User: What is the target, and where does the binder sit?

Model: It is RutF, an Actinomycetes NADH-FMN oxidoreductase of the flavin reductase (DIM6/NTAB) family. The site consists mostly of helices and loops. All structures and binding effects here are computed, not measured.

User: The target sequence is: MAHMAAPVSVITAARDGVGSGATVSALMSLSMTPEMLVVALDRTSATLEVIRNSRRFGVNILAVDQLDLAMHFASKVPEKFADLAWHLESGVPRLAGVSGWVRCTVERIQPGGDHVLVSGLVETAHHDPAQSPMTYHGRTFGTHAPR

The starting 83-residue minibinder is: SRERREYFERESERLLREAENGEISFNEALERQVALIREFSPDVADVVRRILDKEKKRDGFDFVAGEMLTLIQRYAYNKLFKS

This is the structural model for those sequences.
């Protein structure tokens, strides 16, 4: 059961050029024809609200050496893009140095308890073969910071 | 080795479970996690320590300390055991 390698990713979106991003670990391939994926975002995520409006998002699969980026986008600070290397690619923020990049159009947004499932149609996907992704291995270690 | 990897996994899972159950705080779990990583690699532990200390200074850290623990566990596992 528990040996699927789920990548640590930052989901990004922008509205009027203003970026938002959130670290996730719940990313999966949904379909190959058409290419689709699903991410789970905290119900209270500011990035989820941006996605609801933009109807587009990026998946930035983090490299193994990008712990600082993973923790930065998991934090509650309001301005996450000020001191980072990134650019807009077709209106969606792309972080520099990531192991993989997927840009998606939203297909469906579904409730899932304290998370929301966002299904995306893949517009483009790239990976950097020189970077190893930061992956989850083994059994579930836990899902959420308690409040 | 497999034995060392399994030990790291078990101890990491125990720290997370104990913090989730309220037996220790998440901040205590974070400190013990760094100490566990140091048993395997001082270099990896130093990287984690630097990043963790920077993040602990930011407002709202306590609300995300559990998520930070899981990210650290994933990072360390990858650095210590994946080739």

Binder Ile72, in helix 4, rests against target Met71. Should mutating isoleucine 72 to valine make predicted binding worse?

Model: No, predicted binding is about the same. Valine only grazes target Leu67 and Met71, but binder Leu52 now meets Met71, perhaps compensating. The start remains the incumbent, the best design so far.

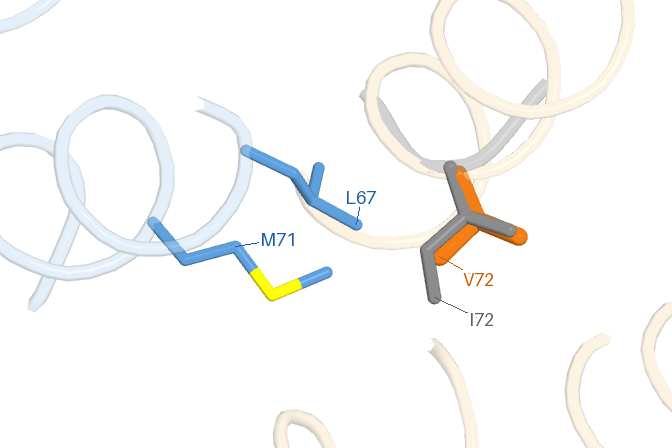
Isoleucine 72 to valine, old side chain gray and new orange, with target Leu67 and Met71 in blue. The close-ups each come from a single predicted structure, whose polar contacts are dashed; the description keeps to bonds found in a majority of the models.

User: In helix 4, Leu71 touches target Thr23, Ala70 and Met71, while Arg74 contacts target Tyr136 and hydrogen-bonds to Ser25. Up, down or flat for leucine 71 to phenylalanine plus arginine 74 to methionine?

Model: Down, by prediction. The mutant has no reliable pose, and neither mutation can be blamed separately.

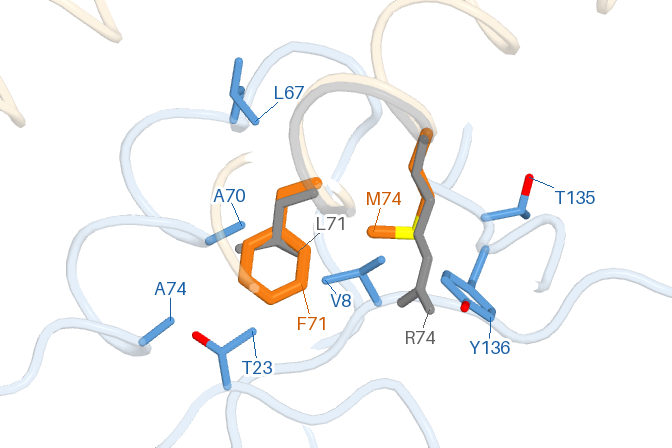
Leucine 71 to phenylalanine and arginine 74 to methionine, with target Thr23, Ala70 and Tyr136.

User: Is weaker binding expected from leucine 71 to tyrosine alone?

Model: Yes, much weaker binding is predicted. The binder cannot be placed confidently; the ring is probably too bulky for leucine's niche.

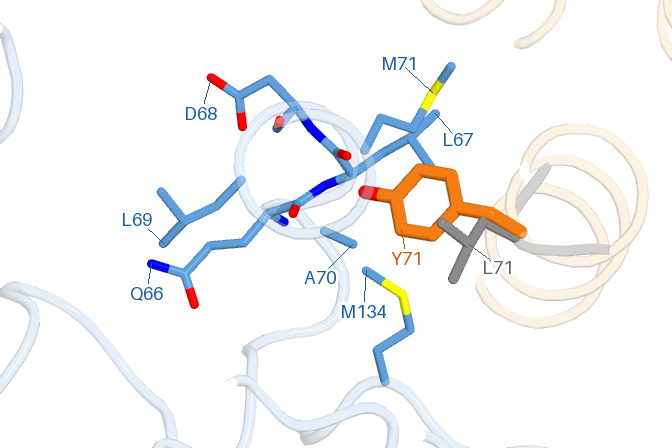
Leucine 71 to tyrosine, overlaid on the earlier pose, with target Leu67, Ala70 and Met71.

User: Phe63, in helix 4, has no consistent target contact. Would changing phenylalanine 63 to glutamate improve our hit?

Model: Yes, a large predicted improvement, making this the incumbent. Glutamate only brushes target Lys76. Charge attraction may help, but so slight a contact hardly explains the gain.

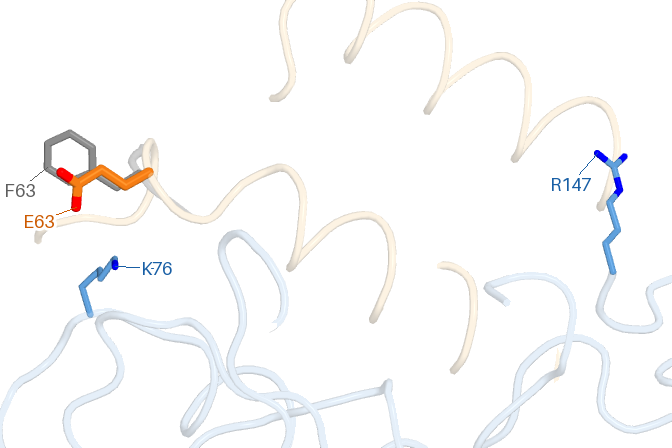
Phenylalanine 63 to glutamate, with target Lys76 and Arg147.

User: Glu55, in helix 3, touches target Met71; Glu67, in helix 4, touches target Ala74. True or false: glutamate 55 to histidine plus glutamate 67 to alanine is predicted to cost binding.

Model: False; predicted binding rises, and both mutations carry forward. His55 hydrogen-bonds to target Asp68 and lies against Met71 and His72, while binder Lys54 gains a salt bridge to Asp68. Binder Ala67 has no stable contact, and Ile72 leaves target Met71. Removing an acid near Asp68 plausibly helps, though neither mutation is isolated.

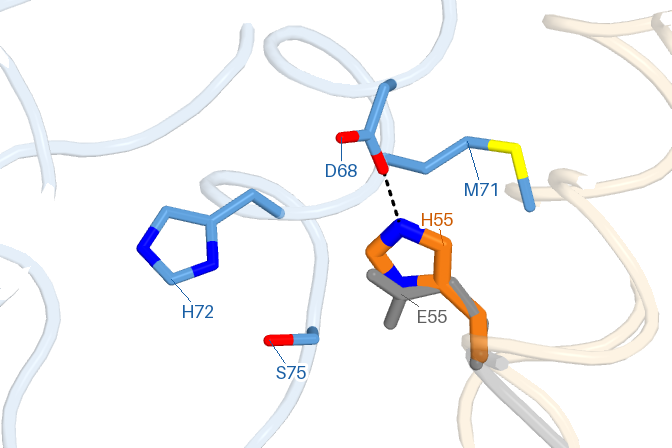
Glutamate 55 to histidine, with target Asp68, Met71 and His72.

User: Lys54, in helix 3, makes that bridge; Gly66, in helix 4, has no regular partner. How would lysine 54 to glutamate plus glycine 66 to alanine change engagement?

Model: It weakens modelled engagement. Glu54 sits near target Asp68, suggesting repulsion, and binder Arg58 loses its hydrogen bond to target His72. Ala66 gains no lasting contact, but could still contribute.

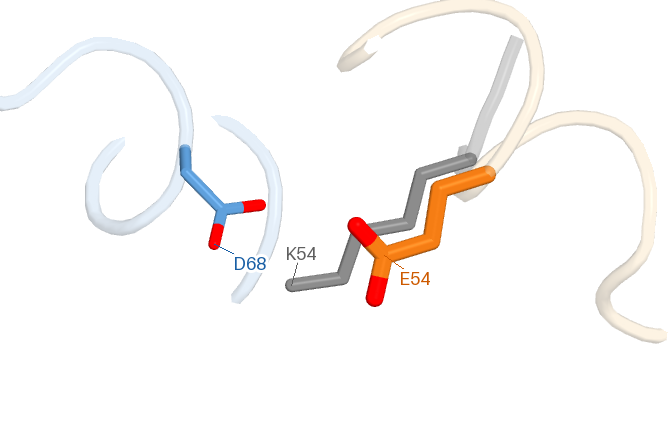
Lysine 54 to glutamate, with target Asp68.

User: Binder Val64, in helix 4, leans on target Lys76. Is the valine 64 to isoleucine mutant expected to bind worse than the incumbent?

Model: Yes, far worse in the prediction. No dependable pose emerges, so crowding by the extra methyl group is only a guess.

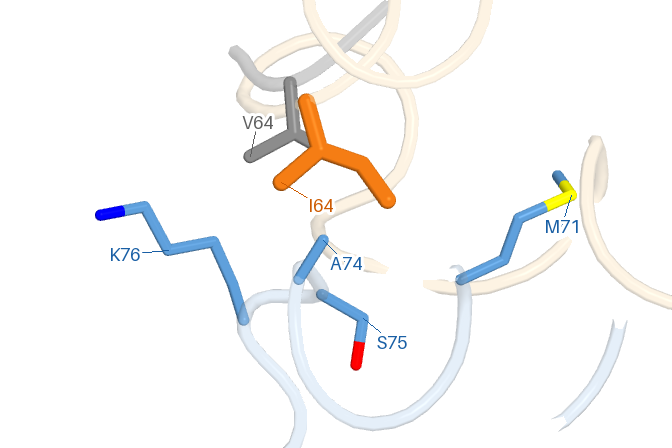
Valine 64 to isoleucine, overlaid on the earlier pose, with target Ser75 and Lys76.

User: Binder Leu71 now touches target Val8, Ala70 and Met71. Up, down or flat for leucine 71 to phenylalanine alone?

Model: Sharply down, as computed, with no trustworthy pose. Both aromatics fare badly, suggesting a problem of size or shape rather than tyrosine's hydroxyl.

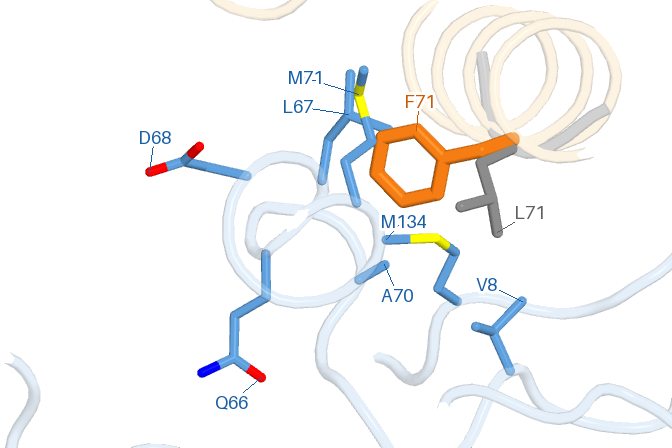
Leucine 71 to phenylalanine, overlaid on the earlier pose, with target Val8, Ala70 and Met71.

User: His55 hydrogen-bonds to target Asp68; binder loop residue Arg58 bonds to target His72 and touches Val77. Is weaker binding predicted for histidine 55 to glutamine plus arginine 58 to valine?

Model: Yes, weaker binding is expected. Glutamine touches target Met71 and valine meets Val77, but both hydrogen bonds vanish, which likely explains the drop.

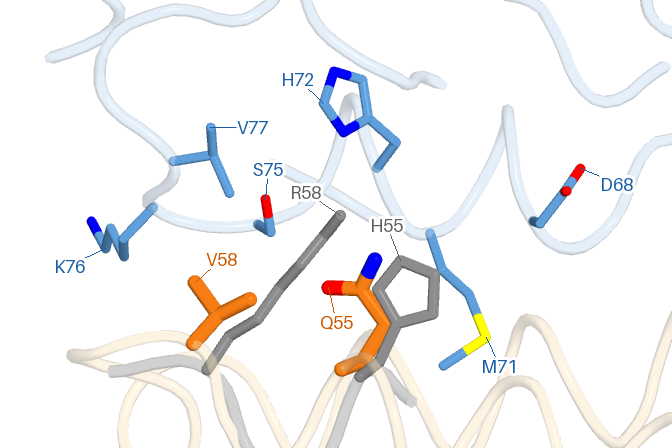
Histidine 55 to glutamine and arginine 58 to valine, with target Asp68, His72 and Val77.

User: Ile51, in helix 3, lies against target Leu67 and Asp68; Gly66 still lacks a partner. Would isoleucine 51 to arginine plus glycine 66 to tyrosine improve our hit?

Model: No, a large predicted setback. Arginine keeps both contacts and adds a salt bridge to Asp68, binder Val64 gains target Ser75, and Tyr66 finds no stable partner. These contacts do not explain the loss.

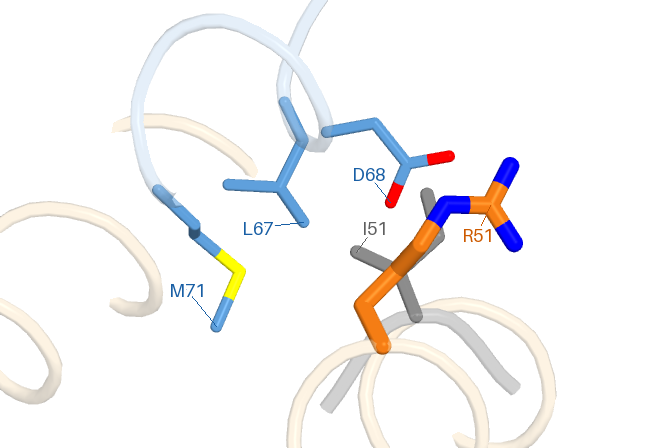
Isoleucine 51 to arginine, with target Leu67, Asp68 and Met71.

User: Thr70, in helix 4, makes no persistent target contact. True or false: threonine 70 to methionine is expected to cost binding.

Model: False; predicted binding is retained, and the incumbent stays. Methionine merely skims target Thr140, probably too lightly to matter.

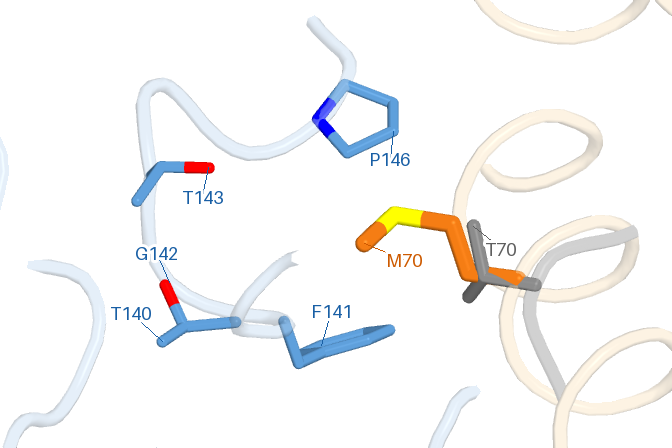
Threonine 70 to methionine, with target Thr140 and Phe141.

User: His55 and Arg58 hydrogen-bond to target Asp68 and His72. How would histidine 55 to phenylalanine plus arginine 58 to leucine change engagement?

Model: It weakens predicted engagement. Phenylalanine covers target Met71, His72 and Ser75, while leucine scarcely reaches Val77. Nonpolar contact apparently cannot replace the two bonds.

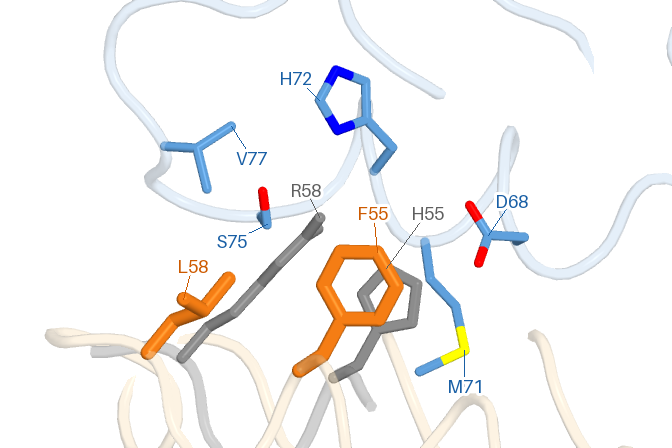
Histidine 55 to phenylalanine and arginine 58 to leucine, with target Met71, His72 and Val77.

User: Binder Ile72 now rests on target Leu67. Would weaker binding be expected from isoleucine 72 to proline?

Model: Yes, a loss is predicted. Proline and binder Leu52 both contact target Met71, but proline lacks a backbone amide hydrogen and may distort helix 4, unlike the valine tolerated earlier.

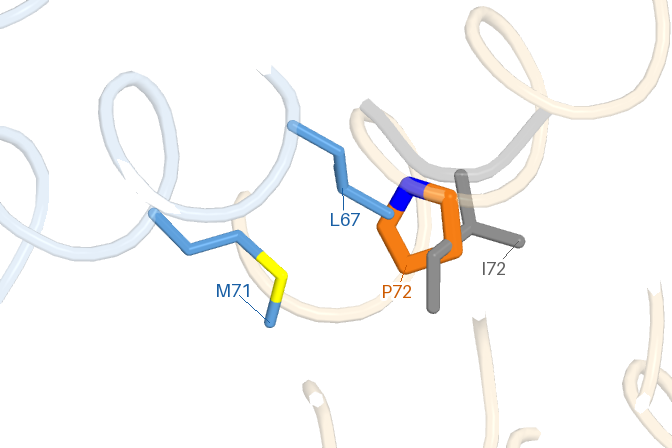
Isoleucine 72 to proline, with target Leu67 and Met71.

User: Binder Arg74 touches target Val8 and Tyr136 and hydrogen-bonds to Ser25. Would arginine 74 to isoleucine improve our hit?

Model: Yes, a predicted improvement, and the new incumbent. Isoleucine nestles among target Val8, Met134 and Tyr136. The Ser25 bond goes, as does binder Leu71's contact with Val8, but this largely nonpolar patch seems to prefer a compact hydrophobic residue.

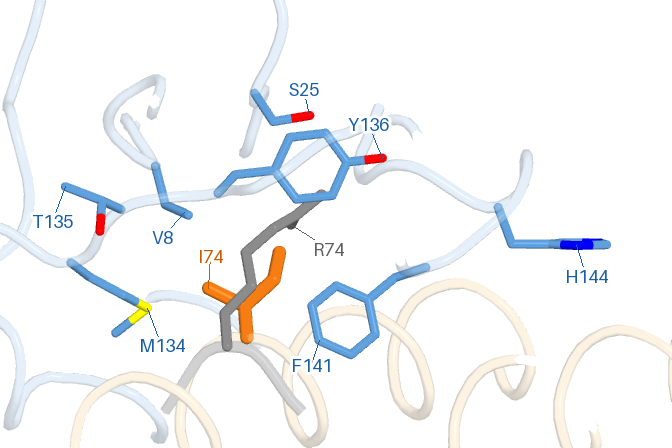
Arginine 74 to isoleucine, with target Val8, Ser25, Met134 and Tyr136.

User: Lys79, in helix 4, forms a salt bridge with target Asp65. True or false: lysine 79 to arginine is predicted to cost binding.

Model: False; computed binding holds level, so lysine stays. Arginine loses the bridge and grazes target Val64, and contacts elsewhere with target Thr140 and Phe141 drop away. A new bridge from binder Glu13 to target Arg139 may compensate.

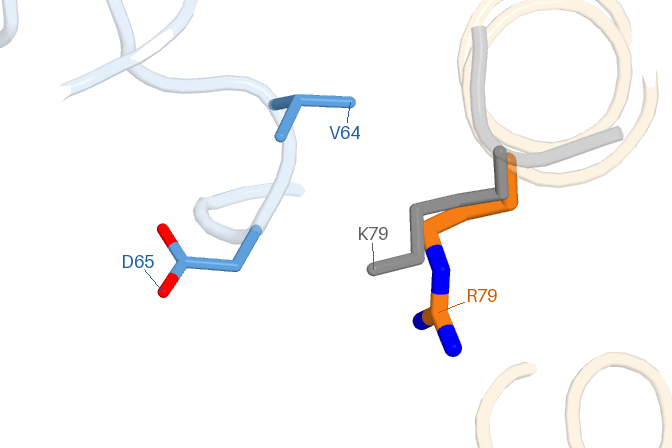
Lysine 79 to arginine, with target Val64 and Asp65.

User: Leu16, in helix 1, brushes target Phe141 and His144; His55 holds target Asp68, Met71 and His72. How would leucine 16 to asparagine plus histidine 55 to asparagine change engagement?

Model: It weakens modelled engagement. Asn16 skims target Phe141, and Asn55 keeps only Met71, which binder Ile72 also regains. Losing the Asp68 bond is a plausible cause, though either mutation could matter.

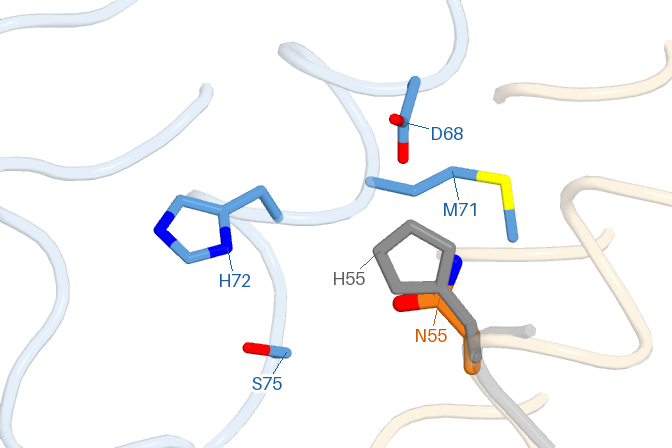
Histidine 55 to asparagine, with target Asp68, Met71 and His72.

User: Binder Ala67 has no regular target partner. Is the alanine 67 to tryptophan mutant expected to bind worse?

Model: No, about the same by prediction, so alanine stays. Tryptophan reaches target Thr23, Val24, Ala74 and Pro146, yet the added contact brings no evident benefit.

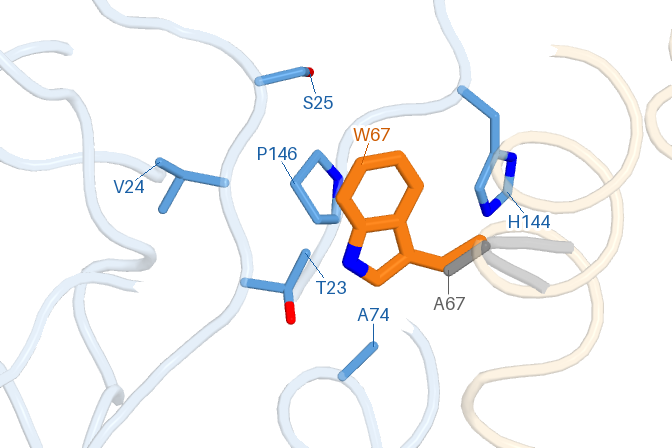
Alanine 67 to tryptophan, with target Thr23, Val24, Ala74 and Pro146.

User: Which design ranks highest?

Model: The one carrying His55, Glu63, Ala67 and Ile74, predicted to bind far better than the start, with a confidently modelled interface: SRERREYFERESERLLREAENGEISFNEALERQVALIREFSPDVADVVRRILDKHKKRDGFDEVAGAMLTLIQIYAYNKLFKS

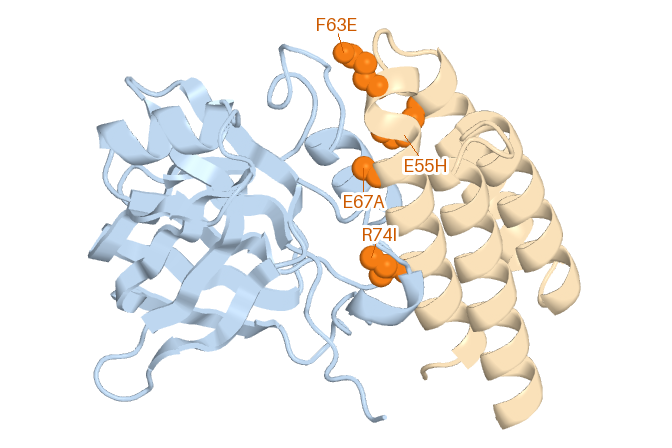
The final complex, target pale blue and binder pale orange, with side chains that differ from the start as orange spheres.

User: What does this target want from a binder?

Model: The predictions favor a closely fitted nonpolar center on helix 4: leucine at 71 against target Ala70 and Met71, isoleucine at 74 against target Val8, Met134 and Tyr136, and valine at 64 beside target Lys76. Isoleucine at 51 extends that surface over target Leu67.

Around it, they favor polar partners: binder Lys54 and His55 for target Asp68, and binder Arg58 for target His72, although that evidence comes from paired mutations. Glutamate is strongly preferred to phenylalanine at binder position 63, while 67, 70 and 79 tolerate some change.

They disfavor aromatics at 71, isoleucine at 64 and proline at 72. They also argue against pairing Arg51 with Tyr66 and, less certainly, against placing acids near target Asp68.